# A helical minibinder against a cytokinin riboside 5'-monophosphate phosphoribohydrolase

The binder covers a surface formed by neighboring helices, a loop and the C-terminal tail of cytokinin riboside 5'-monophosphate phosphoribohydrolase from Chloroflexota. All structures and outcomes here are computed predictions, with nothing measured in a lab.

Target sequence: MNHLTSVCVFCGASAGTRPVYREAAAQLGRELSARRIRLIYGGGSVGLMGELARACLQHQGEVIGVIPHPLTARETSGEPVGEWIVVDTMHERKATMASLADAFIALPGGFGTLEELFESITWGQLGIHRKPIGILNVAGYFDPLLTLIDHAVAEGFIAPLYRQLFVVADTPITLLDRLAEHETPPGLVQWLSADET

Starting binder: SRFYELYLLFKIIMENNPDIKEKVSKYSDEEFVKFARRLFKLLLREYKGIDAGDGDEFYDEEIREEVEELVDLAYEWWKENR

Predicted starting complex, target first:
Amino acid sequence: MNHLTSVCVFCGASAGTRPVYREAAAQLGRELSARRIRLIYGGGSVGLMGELARACLQHQGEVIGVIPHPLTARETSGEPVGEWIVVDTMHERKATMASLADAFIALPGGFGTLEELFESITWGQLGIHRKPIGILNVAGYFDPLLTLIDHAVAEGFIAPLYRQLFVVADTPITLLDRLAEHETPPGLVQWLSADET
Amino acid sequence: SRFYELYLLFKIIMENNPDIKEKVSKYSDEEFVKFARRLFKLLLREYKGIDAGDGDEFYDEEIREEVEELVDLAYEWWKENR
């Protein structure tokens, strides 16, 4: 069992084309707050990011945004959603988000969301972290990606063990339950520490 | 080193893996240096696509120098944090 006290969420700066995406972000924000799980996210106020953070705060949840550029921290209307941690670089932003979180979740999003999701998975494969990773598959948004990943496993580019780095669910409640129960496989770094023989 | 971000990853690895940090705290200096070298070679391969060599060997002297700079940084950190 994983004790989840903070979750880092990657999601889009847009809300997508259907209301179901925004509804799922709001549901996740409410559920995180109901469970007293702190939201760690990229600090944006628009799209699914904003919907998620506001839903969390509306239900008395704790929200921490990690902002990569001090000079741009106030470029939006000057109204932060929740608390902000300002970092100097994008690399430091990713490291800080990973350090603060007990688990990761991807909501629907574009290239930035996909980059963050895959980096989190790659960090798990290497063993940089051993934290559970979840994909909230809202209305099948991630089905094409999951098909590609399964294909990469079948074609020998992803070891079957590392397909187990993440779990998938279509509702926030189910996803958080699966994250709490998930056994993250050891990464490559853990094999180095086990080379006594 | 042009691979300084890998030293930052080393610190993140130690922060997120208390069991590894505890295990290496019991290493001799030579054991830690060997572990760090292997770790940075692994990170070079997986993150940069650079195969630096098998075991303790290096295929390229410039890469060896870069890795040894990272090892030196990790070693100094380890002495202060063990």

The binder has 82 residues, so every residue numbered above 82 belongs to the target. Binder helix 1 lies across H91, A95, W123 and I128. The following loop and the start of helix 2 meet R130, while helix 3 runs along L126 and the tail residues L188, V189 and L192. Each mutant is made from and compared with the reference, the best design so far, which is initially the starting binder.

## The target's tail and the edges of the site

Q: What does L39Q do in binder helix 3?

A: The modelled interface is about as good as before, and the reference stays. L39 rests against target V189 and L192, whereas glutamine hydrogen-bonds to the L192 backbone. The binder shifts, gaining contacts with H91 and E92 while N17 loses its bonds to G127 and Q190, so gains and losses may cancel.

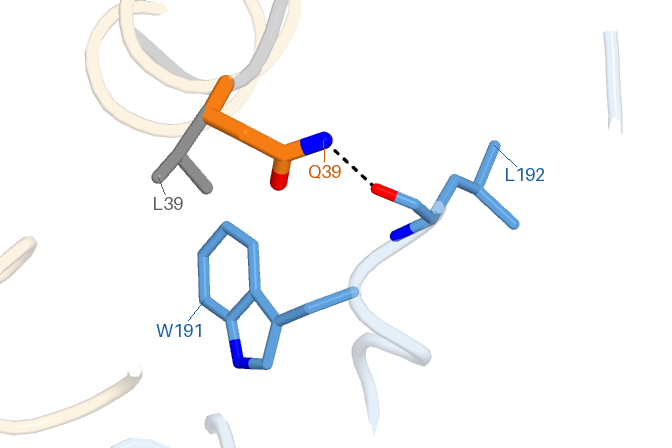
L39Q near target W191 and L192, with the old binder laid onto the new pose, the old side chain in gray, the new one in orange and target residues in blue. Only one of the repeated predictions is pictured each time, with dashes for its possible hydrogen bonds; the description keeps to bonds found in a majority of the models.

Q: How does N17D+F35H, in the binder's loop and helix 3, fare?

A: It is computed to be unfavorable and is dropped. In the reference, N17 hydrogen-bonds to target R130, Q190 and the backbone of G127 and I128, while F35 lies on L192. The mutant cannot be placed reliably. Aspartate lacks asparagine's hydrogen-bond donor and histidine is more polar than phenylalanine, so either could be responsible.

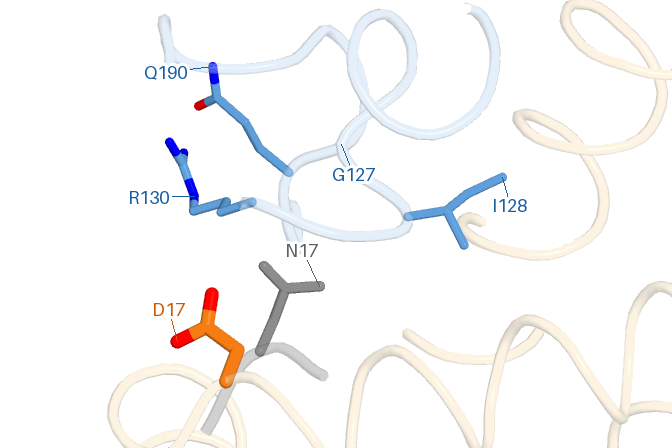
N17D beside target G127, I128, R130 and Q190.

Q: What follows from reversing a charge in helix 1 with E15K?

A: Predicted affinity is essentially unchanged, so E15 stays. Its hydrogen bond to target S99 gives way to a glancing contact from lysine. Elsewhere, N16 gains a bond to the I128 backbone and L8 leaves H91. The bond to S99 appears dispensable.

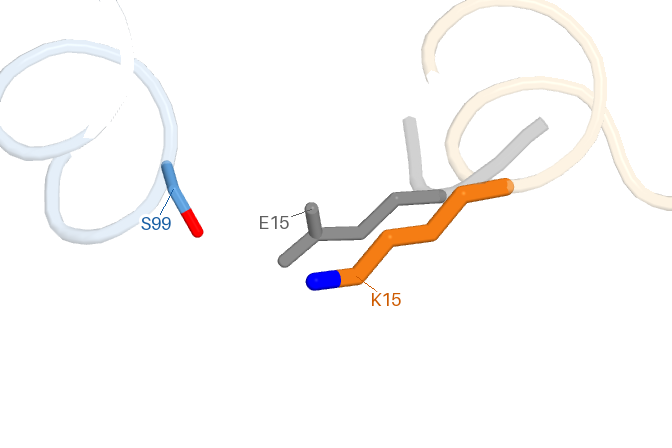
E15K next to target S99.

Q: What about two smaller side chains, I12V+L39V?

A: The model finds this mutant about as likely to bind, and it is not kept. In helix 1, V12 retains target W123 and I128 but no longer reaches A95. In helix 3, V39 retains L192 but loses V189. The remaining hydrophobic contact seems sufficient.

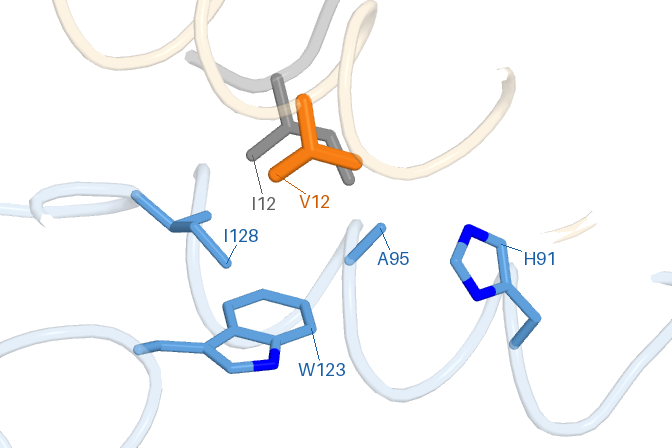
I12V among target H91, A95, W123 and I128.

Q: How does helix 3 take L39E+L43W?

A: The modelled interface deteriorates sharply, and the reference stands. L39 lies against target V189 and L192, L43 has no consistent partner, and the mutant yields no trustworthy arrangement. A charge beside the hydrophobic tail may be costly, or tryptophan may crowd its neighbors, but the pair does not separate these effects.

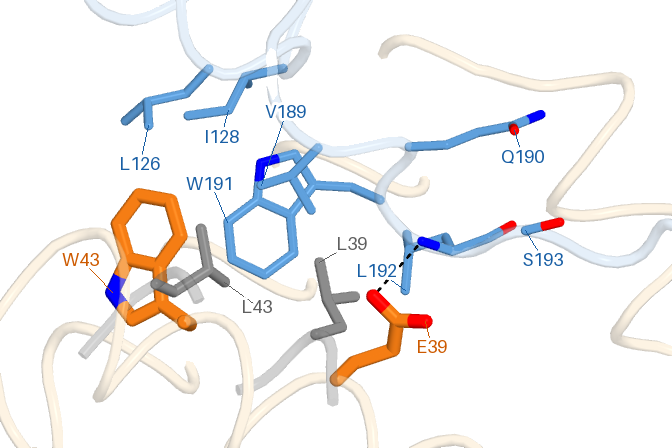
L39E+L43W with target L126, I128 and the tail from V189 to S193.

## Binder helix 1 and its neighbors

Q: What happens with I12L, a change of shape in helix 1?

A: It is expected to enhance affinity and becomes the reference. Leucine keeps isoleucine's contacts with target A95, W123 and I128 and also reaches S99. Nearby, E5 gains a hydrogen bond to H91 and L8 meets E92, although N16 loses K131 and I20 loses S193. Moving the side chain's branch away from the backbone may let the helix sit more snugly.

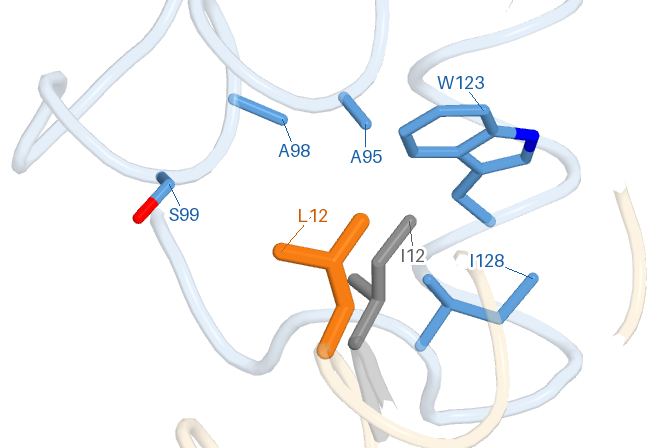
I12L among target A95, A98, S99, W123 and I128.

Q: With L12 in place, what is the effect of N16Q+E46Q?

A: By the model, this mutant is less likely to bind and is set aside. N16, at the end of helix 1, bonds to the target's I128 backbone and leans on H129. The longer glutamine bonds to S99 and K131 instead, and E5, L8 and L12 each lose contact nearby. In helix 3, Q46 lies on L126 and L188 as E46 does. The rearrangement points to position 16, though the lost charge could also matter.

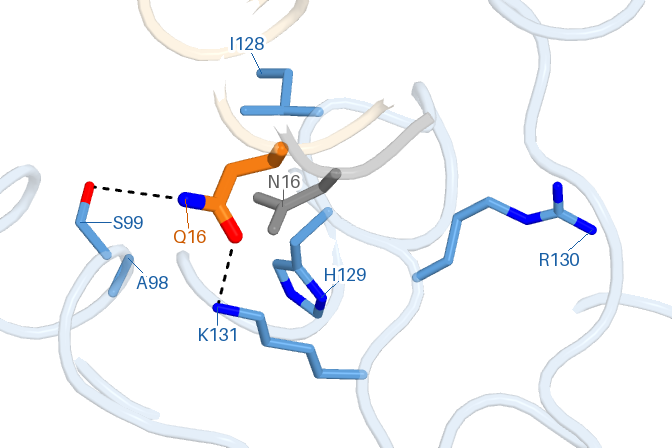
N16Q near target A98, S99 and the loop from I128 to K131.

Q: What does N16T+R38K do?

A: It is computed to be strongly unfavorable, so neither mutation is kept. In the reference, N16 bonds to the backbone of target I128, and R38 in helix 3 bonds to that of S193 and D195. The mutant has no dependable placement. Lysine preserves the charge, whereas threonine changes both reach and branching, making N16T the likelier but unproven cause.

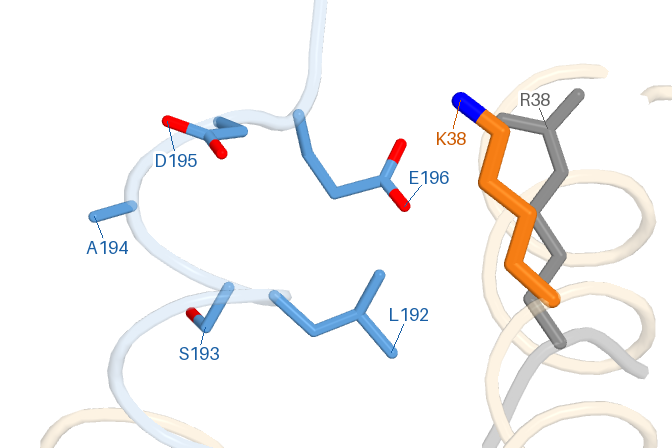
R38K beside the target's tail from L192 to E196.

Q: How does helix 1 respond to L12Y+I13L?

A: The modelled interface deteriorates, leaving the reference in place. Tyrosine keeps target A95 and W123 and bonds to the H91 backbone, but gives up leucine's contacts with S99 and I128. L13 touches I128 and V189 just as I13 does. The ring may be too bulky here, since E5 also loses its bond to H91 and N16 its bond to I128.

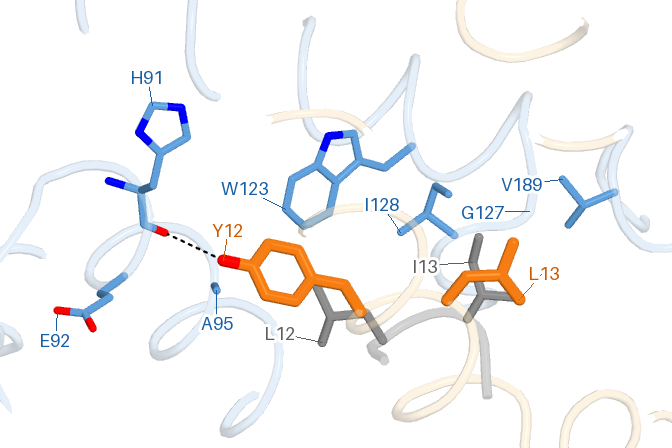
L12Y+I13L with target H91, A95, W123, I128 and V189.

Q: And what of L12A+E15V in the same helix?

A: This pair is expected to reduce affinity and is discarded. Alanine only grazes target I128, where leucine spans A95, S99, W123 and I128, and valine cannot make E15's bond to S99. Because E15K loses that bond without evident cost, the missing packing at position 12 is the more plausible explanation.

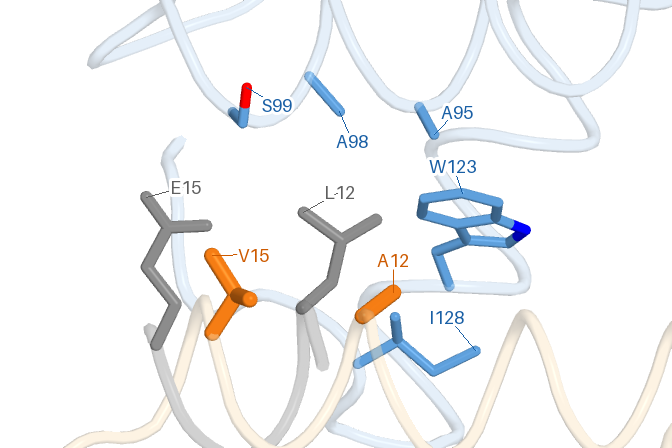
L12A+E15V facing target A95, A98, S99, W123 and I128.

## Binder helix 3 and the polar rim

Q: What comes of L42H+Y47L in helix 3?

A: The mutant is far less likely to bind, by the model, and is not carried forward. L42 nestles against target L188, V189 and L192, while Y47 bonds to E119 and W123 and lies on W123 and L126. No reliable complex emerges after the change. A polar histidine may suit the hydrophobic tail poorly, but this pair alone cannot assign the cause.

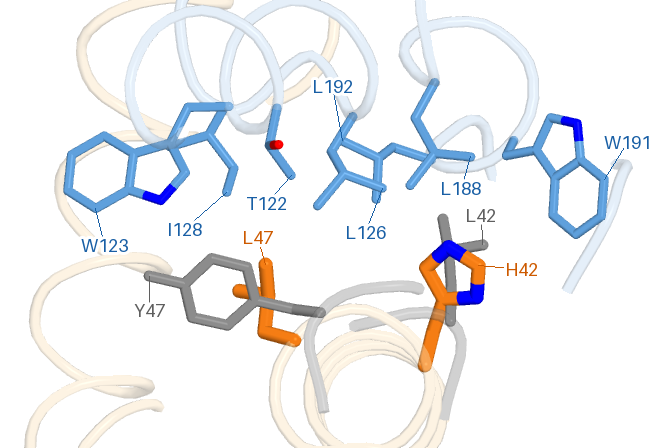
L42H+Y47L with target W123, L126, I128, L188 and L192.

Q: How does R38E+L42M compare in that helix?

A: It is computed to be neutral, and the reference holds. Glutamate loses arginine's bonds to the backbone of target S193 and D195 and only brushes L192. Methionine keeps L188 and V189 but not L192. This suggests that the bonds from position 38 are optional and that another sizable hydrophobic residue can serve at 42.

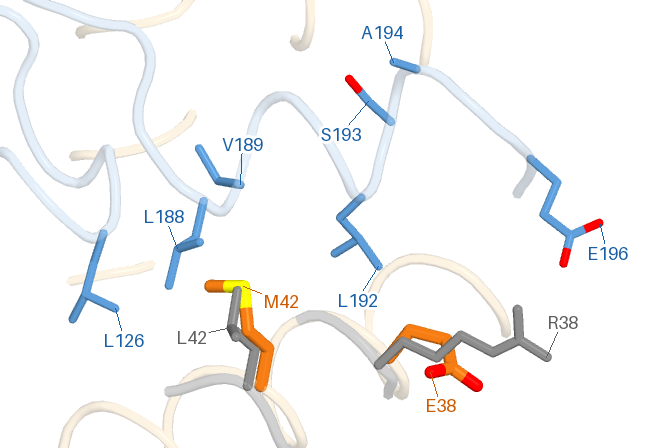
R38E+L42M near target L126, L188, V189, L192 and S193.

Q: What is the result of N16Y+K34L, in helices 1 and 3?

A: Affinity is expected to fall, so the mutant is dropped. Tyrosine trades N16's bond to the target's I128 backbone for backbone bonds to A95 and S99, and spreads over A98, S99, I128 and H129. Meanwhile E5, L8 and L12 each lose contact, perhaps because the ring displaces helix 1. Position 34 hardly meets the target as either lysine or leucine.

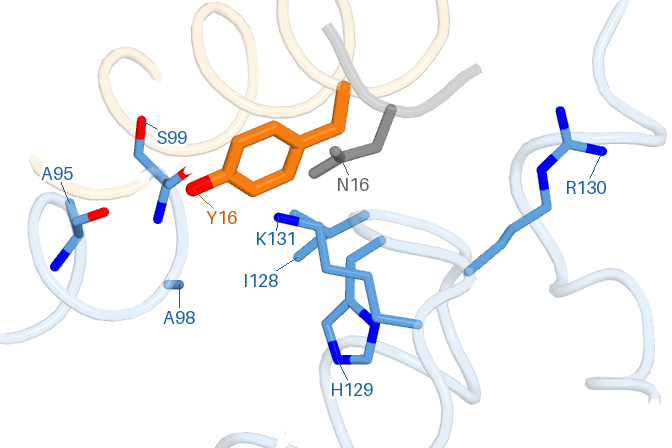
N16Y among target A95, A98, S99, I128 and H129.

Q: What does I20M+L42A do across helices 2 and 3?

A: The model rates it unfavorable, and the reference remains. M20 keeps target V189 and exchanges Q190 for S193. A42 only skims L188 and L192, leaving leucine's hydrophobic patch largely uncovered. Binder D19 also loses its salt bridge to R130 and its bond to Q190. Lost bulk at 42 is a reasonable explanation, though M20 may contribute.

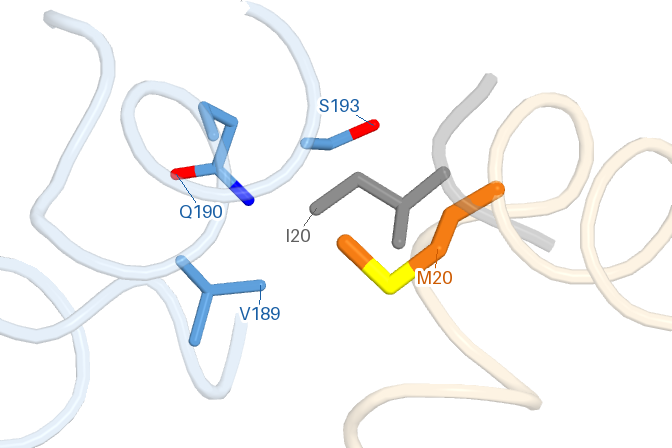
I20M beside target V189, Q190 and S193.

Q: How does L8P+N16H affect helix 1?

A: The modelled interface deteriorates, and neither mutation is retained. L8 covers target H91 and E92, whereas proline scarcely reaches H91 and tends to disrupt helices. H16 contacts A98, H129 and K131 but lacks asparagine's bond to the I128 backbone. E5 also leaves H91, and either mutation could be unsettling the helix.

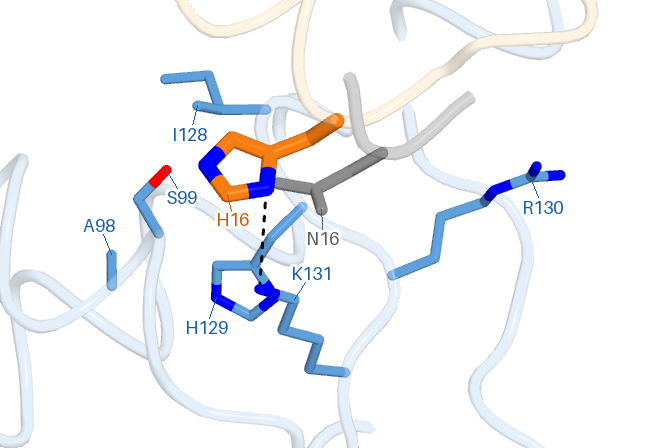
N16H near target A98, S99 and the loop from I128 to K131.

## The flanks of the interface

Q: What happens in helix 3 with F35W+R38K?

A: The modelled interface improves, and both mutations join L12 in the reference. F35 touches only target L192, while the larger tryptophan extends over S193 and A194 as well. K38 makes the same backbone bonds to S193 and D195 as arginine. Broader coverage of the tail probably explains the gain, although F35W is not tested alone.

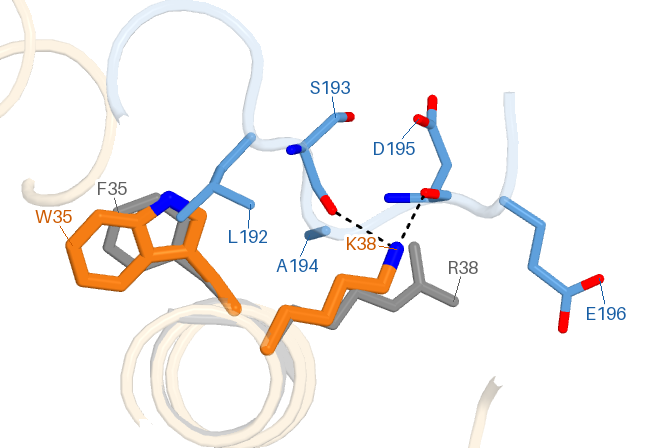
F35W+R38K along the target's tail from L192 to E196.

Q: What does E5N do near the start of helix 1?

A: It is expected to reduce affinity, so E5 stays. Glutamate both touches and hydrogen-bonds to target H91, while the shorter, neutral asparagine only touches it. Binder Y47 also loses its bond to W123. Glutamate's reach or charge may suit the histidine, and asparagine is also a poorer helix former.

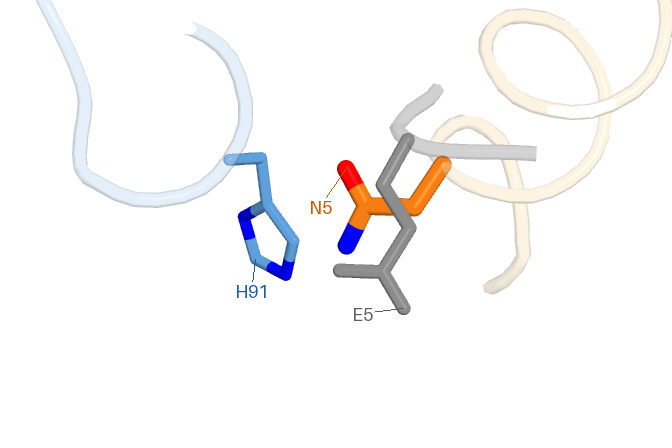
E5N next to target H91.

Q: How does I13V+Y47L, in helices 1 and 3, fare?

A: It is computed to be strongly favorable and becomes the reference. V13 keeps isoleucine's contacts with target I128 and V189. L47 retains only L126, giving up tyrosine's contacts with E119, T122 and W123, hydrogen bonds included. Binder L43 now reaches I128, while E5 loses its bond to H91. Smaller side chains may let the helices settle closer, but the contacts do not readily explain so large a gain. Since Y47L is accepted here, L42H looks the likelier problem in L42H+Y47L.

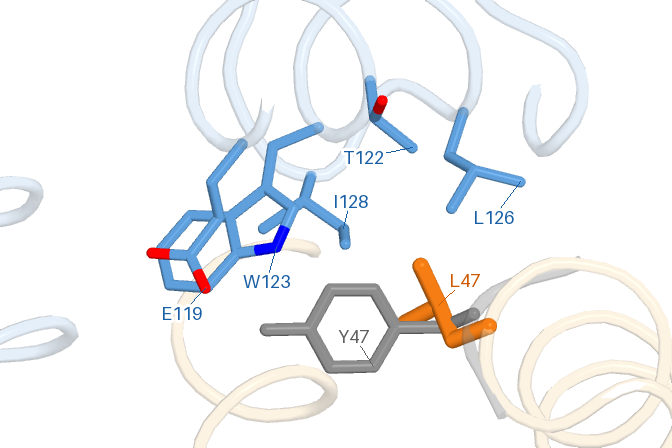
Y47L among target E119, T122, W123, L126 and I128.

## The whole interface

The best design overall carries I12L+I13V+F35W+R38K+Y47L. Its interface is predicted with confidence, and by the model it is far more likely to bind than the starting binder.

Final binder: SRFYELYLLFKLVMENNPDIKEKVSKYSDEEFVKWARKLFKLLLRELKGIDAGDGDEFYDEEIREEVEELVDLAYEWWKENR

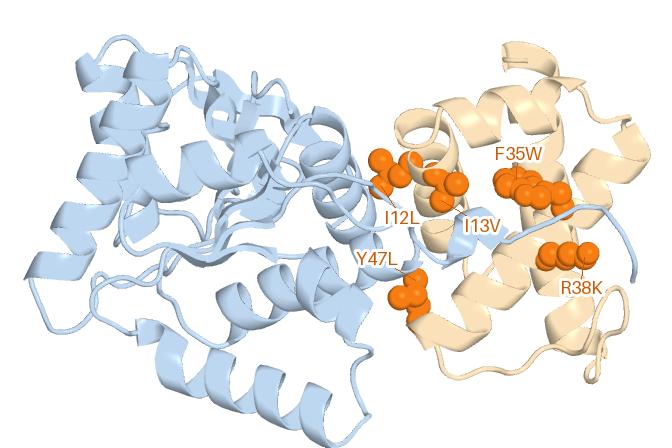
The final complex, with the target in pale blue, the binder in pale orange and side chains that differ from the start as orange spheres.

The predictions favor an aliphatic core against target W123, L126, I128, L188, V189 and L192, supplied by binder L9, L12, V13, L39, L42, L43 and L47. Leucine is the best residue tried at 12, and position 42 appears to need the hydrophobic bulk of leucine or methionine. V13 and L47 are favored as a pair, as are a broad tryptophan at 35 and lysine at 38 along the tail.

Around that core, the favored designs keep E5 and L8 against target H91, N16 and N17 bonded to the backbone of the target's loop, and D19 paired with R130. Positions 15 and 38 tolerate charge reversal in the mutants tried, and 39 accepts glutamine or valine.

The predictions argue against asparagine at 5. With less certainty, because these mutations come in pairs, they also disfavor replacing N16, proline at 8, alanine or tyrosine at 12, alanine or histidine at 42, and the combinations N17D+F35H and L39E+L43W. Side chains that fit this surface appear to matter more than added hydrogen bonds.